Side chain changes in a minibinder against a chagasin domain protein

The target is a proteinase inhibitor I42 chagasin domain-containing protein from Pseudonocardiaceae.

Target sequence: MFVQLAQSDAGAATELRVGDTVELRLPETPTTGYRWRWRLPEGVRLVADEHIAPFSAEEDHPQGGREASGAGPPGMGGVRRLALEITGAGRHLLEADLARPWEGEPRRSLSFVLTTVRDYAK

Starting binder sequence: SYAAALAALNEMQAAFRKTQRELRQAIRKRKRAKRAYKNGPGSQRPRLAMIIKNEEKHMQQARDLLAELKGYIAKQKVRVAEERKRDPDAQ

Every structure and binding effect described here is a computational prediction, not a measurement.

Q: Would N54->V strengthen how the binder grips the target?

A: No, predicted binding stays roughly where it was. On the binder's second helix, N54 rests against target F55, G75 and M76 and hydrogen bonds to the M76 backbone. Valine keeps only the F55 contact, so the hydrogen bond seems dispensable. The parent sequence, meaning the best design so far, keeps N54.

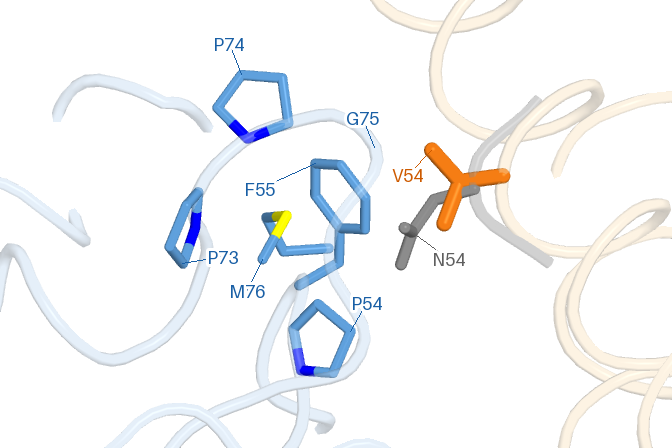
N54->V near target F55, G75 and M76, with the old side chain gray, the new one orange and target residues blue. Only one of the repeated predictions is pictured each time, with dashes for its possible hydrogen bonds; only those that persist from model to model count as bonds in the text.

Q: Does the P46->A variant enhance binding to the target?

A: No, modelled binding is about the same, and P46 stays. Neither residue makes lasting contact with the target from this spot on the second helix.

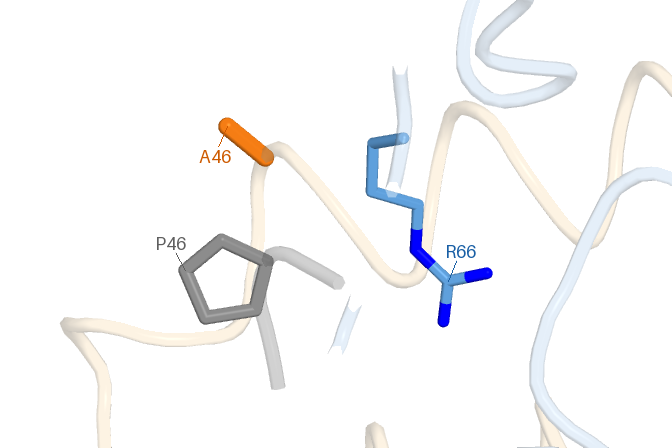
P46->A, shown with target R66.

Q: Does the Y72->L variant bind more tightly than the parent sequence?

A: Yes, it is predicted to bind more tightly, and L72 is kept. Tyrosine on the second helix lies against target W102, whereas leucine only grazes it. The contacts do not explain the gain, though leucine's preference for helices may help.

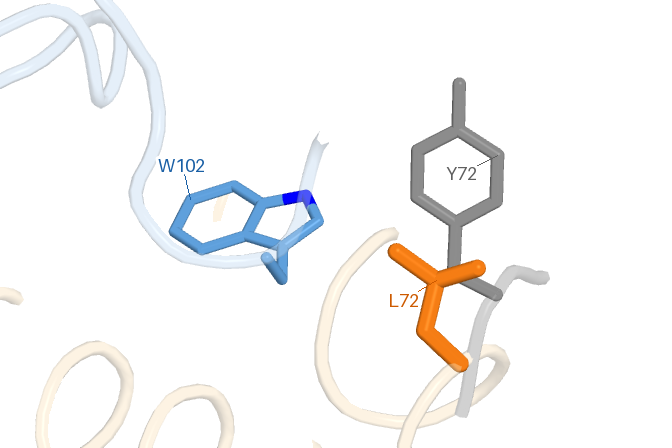
Y72->L beside target W102.

Q: Would the E22->L variant bind more weakly than the parent sequence, or more strongly?

A: More strongly, by prediction, and L22 is carried forward. Glutamate on the first helix touches target P30 and forms a salt bridge with target R35. Leucine gives up the bridge but meets both P30 and T31, whose ring and methyl group probably suit a nonpolar neighbour.

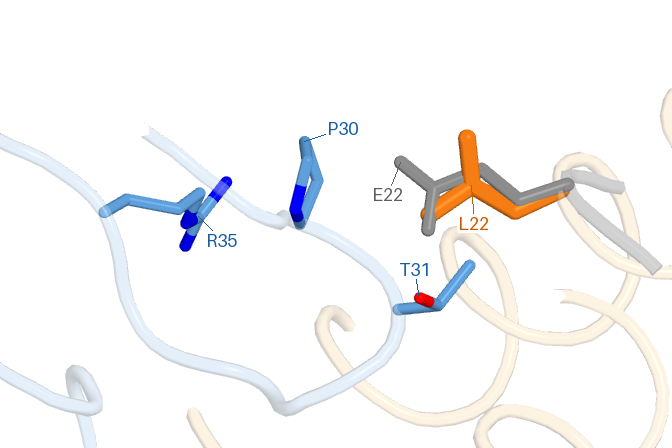
E22->L with target P30, T31 and R35.

Q: Will the target be bound less tightly after R28->N, R32->D and K57->G?

A: Yes, far less tightly in the prediction, and all three are dropped. In the parent sequence, R32 on the first helix brushes target E59, while R28 and K57 have no steady partner. The variant cannot be placed reliably on the target. Aspartate might repel E59, or glycine might loosen the second helix, but no change is isolated.

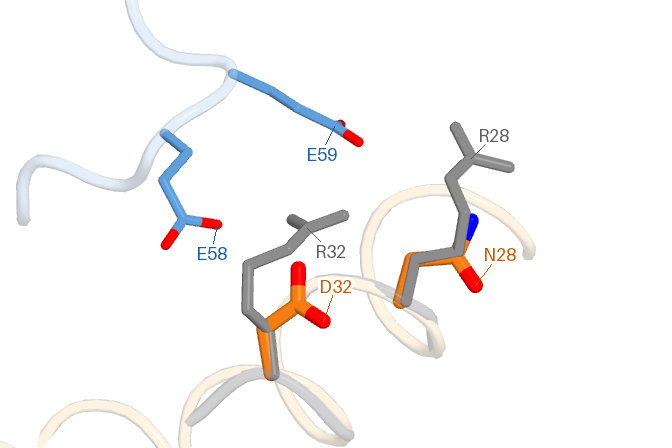
R32->D and R28->N near target E58 and E59, with the variant laid onto the parent's pose.

Q: How do N54->V and K57->I together affect binding?

A: Favourably: computed binding improves, and both are kept. Binder V54 loses the backbone hydrogen bond but still contacts target F55 and M76. One helical turn along, I57 reaches M76, where lysine had no stable contact. Since N54->V alone was neutral earlier, isoleucine's hydrophobic contact is the likelier cause, perhaps with help from valine.

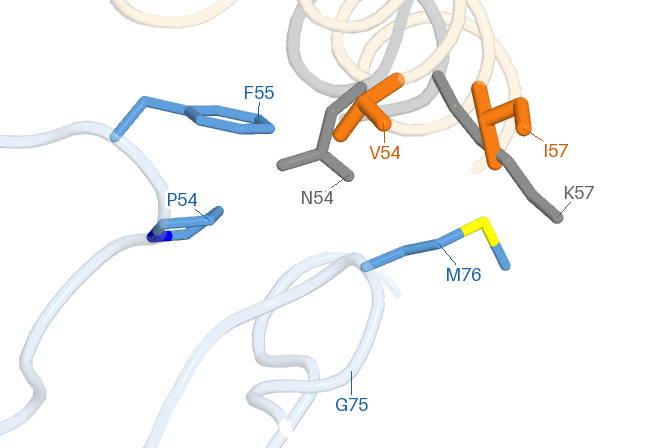
N54->V and K57->I with target F55, G75 and M76.

Q: Would I51->Y strengthen the binder's grip?

A: No, it weakens the predicted grip, so I51 stays. Both side chains reach target F55 from the second helix, but with tyrosine present, binder V54 loses its own contact with F55. The larger ring may disturb the fit around this loop.

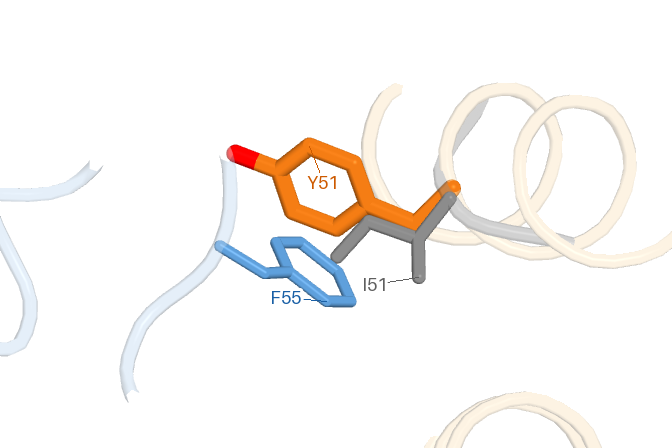
I51->Y at target F55, with the old binder laid onto the new pose.

Q: Does the L22->M variant enhance binding?

A: No, predicted binding is essentially unaltered, and L22 remains. Methionine meets target P30 and T31 as leucine does, suggesting that either nonpolar shape will serve.

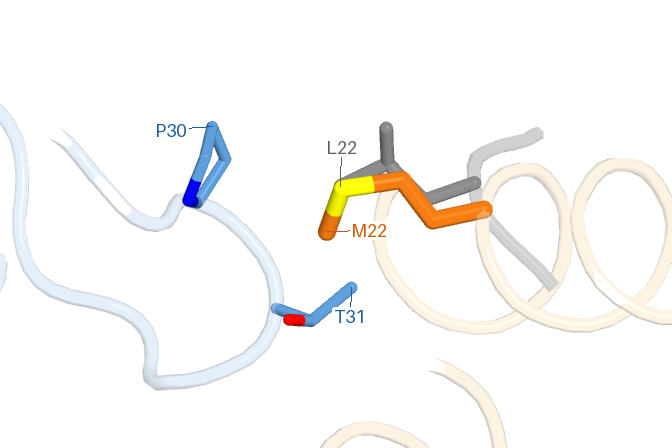
L22->M beside target P30 and T31.

Q: Does the R47->M variant bind more tightly than the parent sequence?

A: No, computed binding is essentially unchanged, and R47 stays. This arginine on the second helix only skims target F55 and E59, and methionine makes no steady contact, so there seems little to lose.

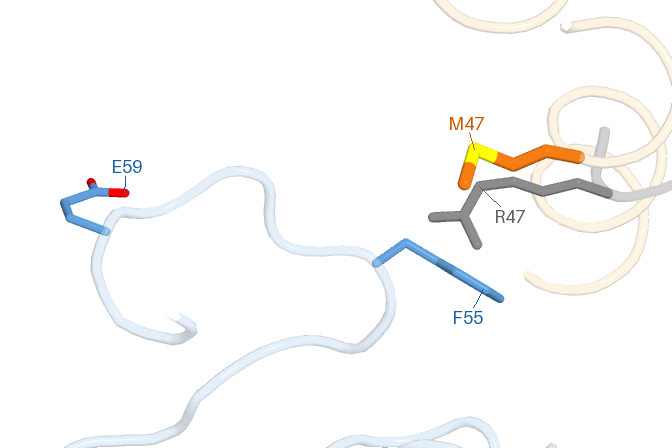
R47->M with target F55 and E59.

Q: Would a variant with A15->G, K18->E and K77->R bind more weakly or more strongly?

A: More strongly, the prediction says, and all three join the parent sequence. On the first helix, K18 holds a positive charge near target R35, and glutamate replaces that repulsion with a salt bridge. This is a plausible source of the gain, though it is not tested alone. Binder G15 loses most of alanine's contact with target W102, and position 77 has no steady contact either way. Elsewhere, binder H58 gains contact with target T31, while binder R21 comes near the like-charged R35.

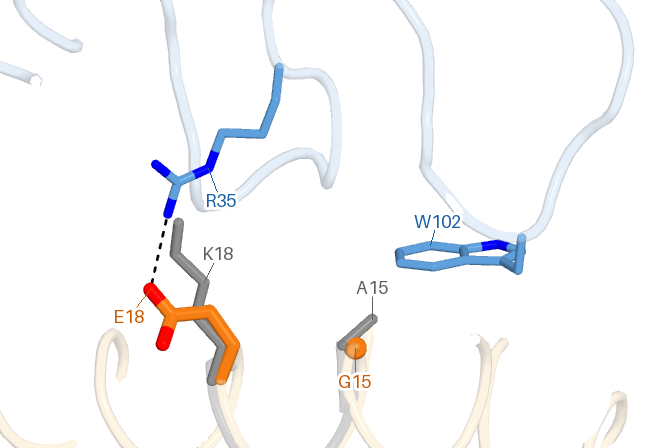
K18->E and A15->G with target R35 and W102.

Q: Will the target be bound less tightly after E68->K?

A: No, it is expected to be bound about equally tightly, and E68 stays. Glutamate on the second helix forms a salt bridge with target R100 but also sits near the negative target E103. Lysine loses the bridge and faces R100 with a like charge. Attraction and repulsion may roughly cancel on this mixed patch.

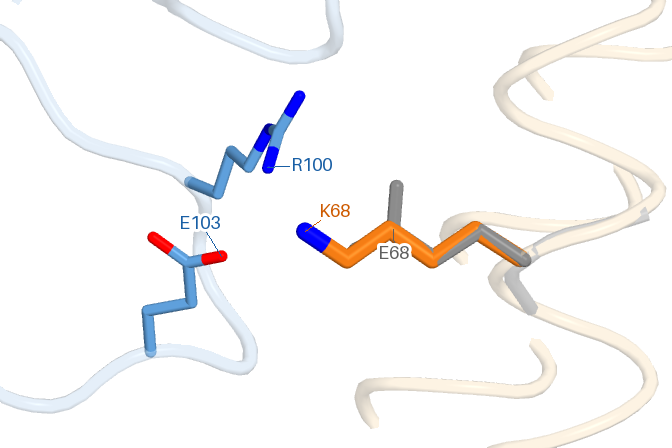
E68->K near target R100 and E103, with the old binder laid onto the new pose.

Q: What is the effect of Q61->G, A62->L and E68->D on binding?

A: Very unfavourable: predicted binding suffers greatly, and none is kept. In the parent's second helix, Q61 hydrogen bonds to target T31 and nestles against T31 and T32, A62 touches T31, and E68 pairs with target R100. The variant has no trustworthy bound arrangement. Losing glutamine's contacts or crowding T31 with leucine could be responsible, but the effects cannot be separated.

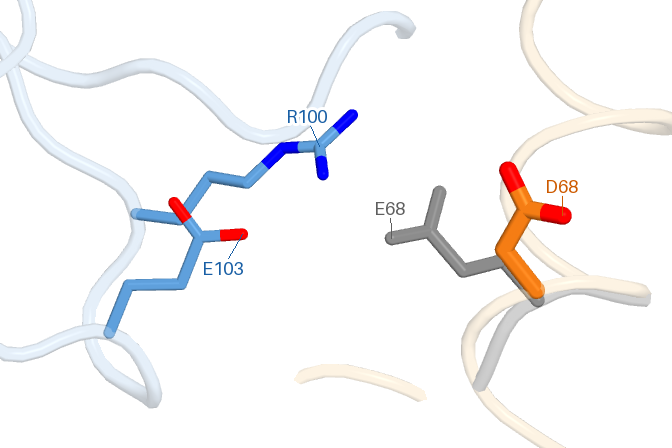
E68->D near target R100 and E103, with the variant laid onto the parent's pose.

Q: Would Q61->Y with E68->D strengthen the grip?

A: No, the modelled grip is far weaker, and both are discarded. Again there is no dependable placement from which to read new contacts. Tyrosine may be too bulky for glutamine's place against target T31 and T32. However, this trial and the previous one share E68->D, so the shorter acid may also contribute.

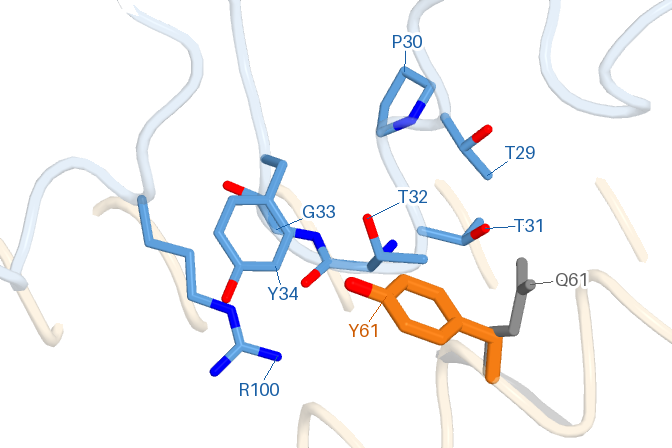
Q61->Y near target T31, T32 and their neighbours, with the variant laid onto the parent's pose.

Q: Does the L22->E variant enhance binding?

A: No, it reduces predicted binding, and L22 stays. Glutamate regains its salt bridge to target R35 and still touches P30, but loses T31. As in the forward change, nonpolar packing appears to be worth more here than the charge pair.

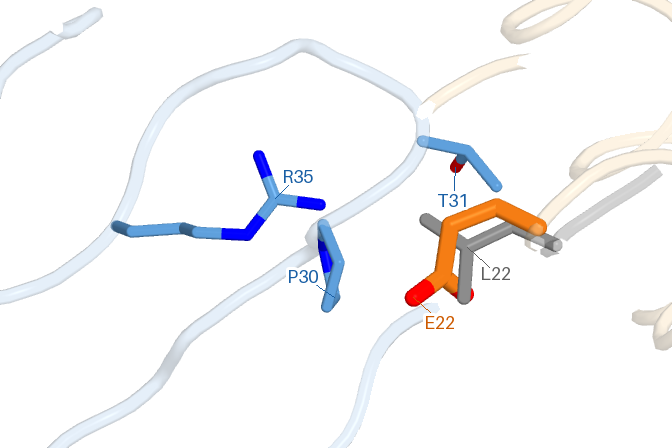
L22->E with target P30, T31 and R35.

Q: Does the Q61->A variant bind more tightly than the parent sequence?

A: No, computed binding is weaker, so Q61 is retained. Alanine still touches target T31 but loses the hydrogen bond and the contact with T32, and binder H58 also parts from T31. This single change points to glutamine's value, probably through its reach and its amide group.

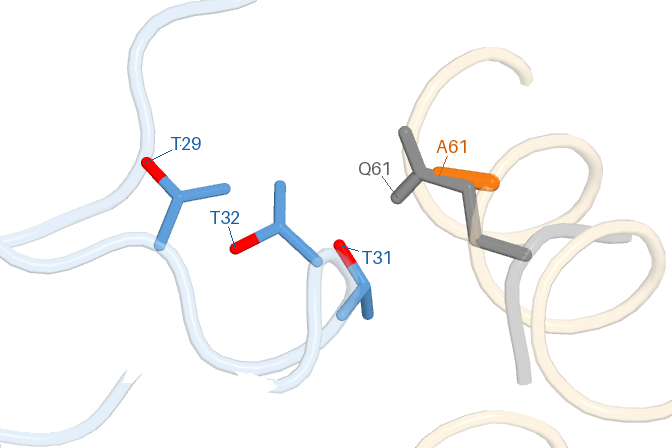
Q61->A with target T29, T31 and T32.

Q: Would the E68->H variant bind more weakly or more strongly?

A: Probably neither: the predictions are roughly equal, and E68 remains. Histidine makes only glancing contact with target R100, a further sign that this salt bridge adds little overall.

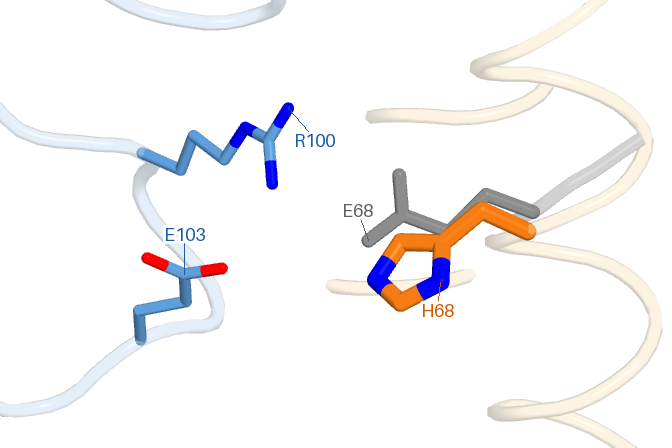
E68->H near target R100 and E103.

Q: Will the target be bound less tightly after M50->V and V54->K?

A: Yes, less tightly as modelled, and neither is kept. Both second-helix positions lose target F55, and the binder shifts on the target. V50 only brushes target E67, G70 and G72, while K54 retains contact with M76. Less hydrophobic cover for F55 is a likely reason, though either change could be responsible.

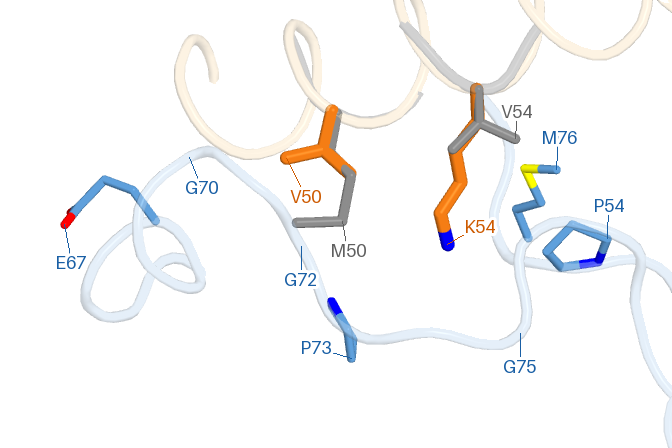
V54->K and M50->V near target E67, G70, G72 and M76, with the old binder laid onto the new pose.

Q: How does R47->K affect binding?

A: Neutrally: predicted binding is about the same, and R47 stays. In the current parent sequence, arginine forms a salt bridge with target D60. Lysine keeps the charge but has no steady partner, which suggests that the bridge matters little.

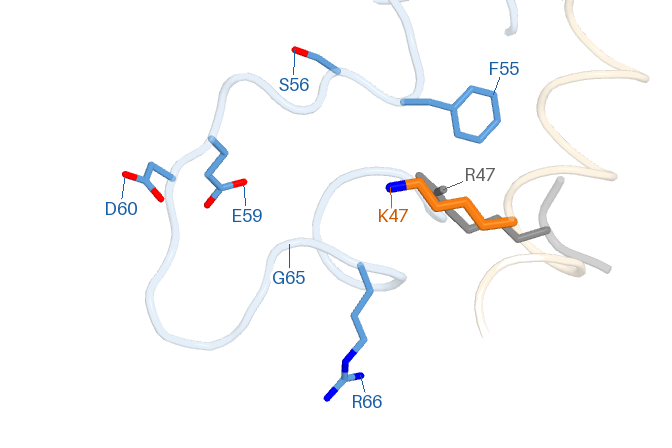
R47->K with target F55, E59 and D60.

The best design overall carries A15->G, K18->E, E22->L, N54->V, K57->I, Y72->L and K77->R. It is predicted to bind far better than the start, with a confidently modelled interface.

Final sequence: SYAAALAALNEMQAGFRETQRLLRQAIRKRKRAKRAYKNGPGSQRPRLAMIIKVEEIHMQQARDLLAELKGLIAKQRVRVAEERKRDPDAQ

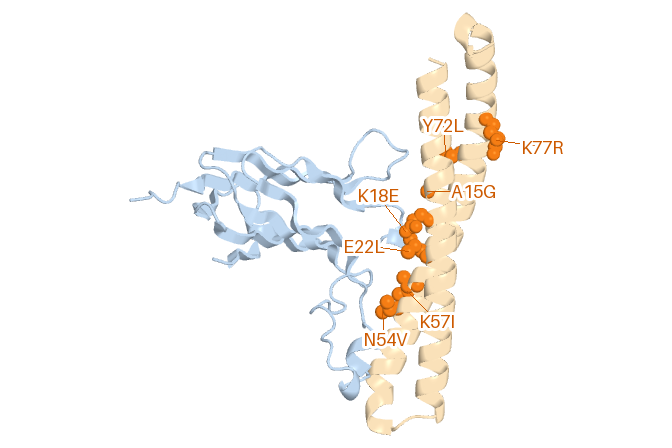
The whole final complex, with the target pale blue, the binder pale orange and side chains that differ from the start as orange spheres.

The predictions favour a binder that covers three patches of this target. At target P30, T31 and T32, they favour leucine or methionine at binder position 22 and a hydrogen-bonding glutamine at 61, with H58 and A62 alongside. At target F55 and M76, they favour the hydrophobic binder group M50, I51, V54 and I57, while H58 bonds to the M76 backbone. Target W102 is surrounded by binder E11, M12, L65 and L69, none of which is varied here, and leucine does better than tyrosine at nearby position 72.

Charge appears to matter selectively. Glutamate at binder position 18, facing target R35, belongs to a favoured combination, whereas the salt bridges from positions 47 and 68 can be lost at little predicted cost. The predictions argue against glutamate at 22, tyrosine at 51 and alanine at 61. They also disfavour M50->V with V54->K and, most strongly, the combinations that pair glycine or tyrosine at 61 with aspartate at 68, or that join R28->N, R32->D and K57->G.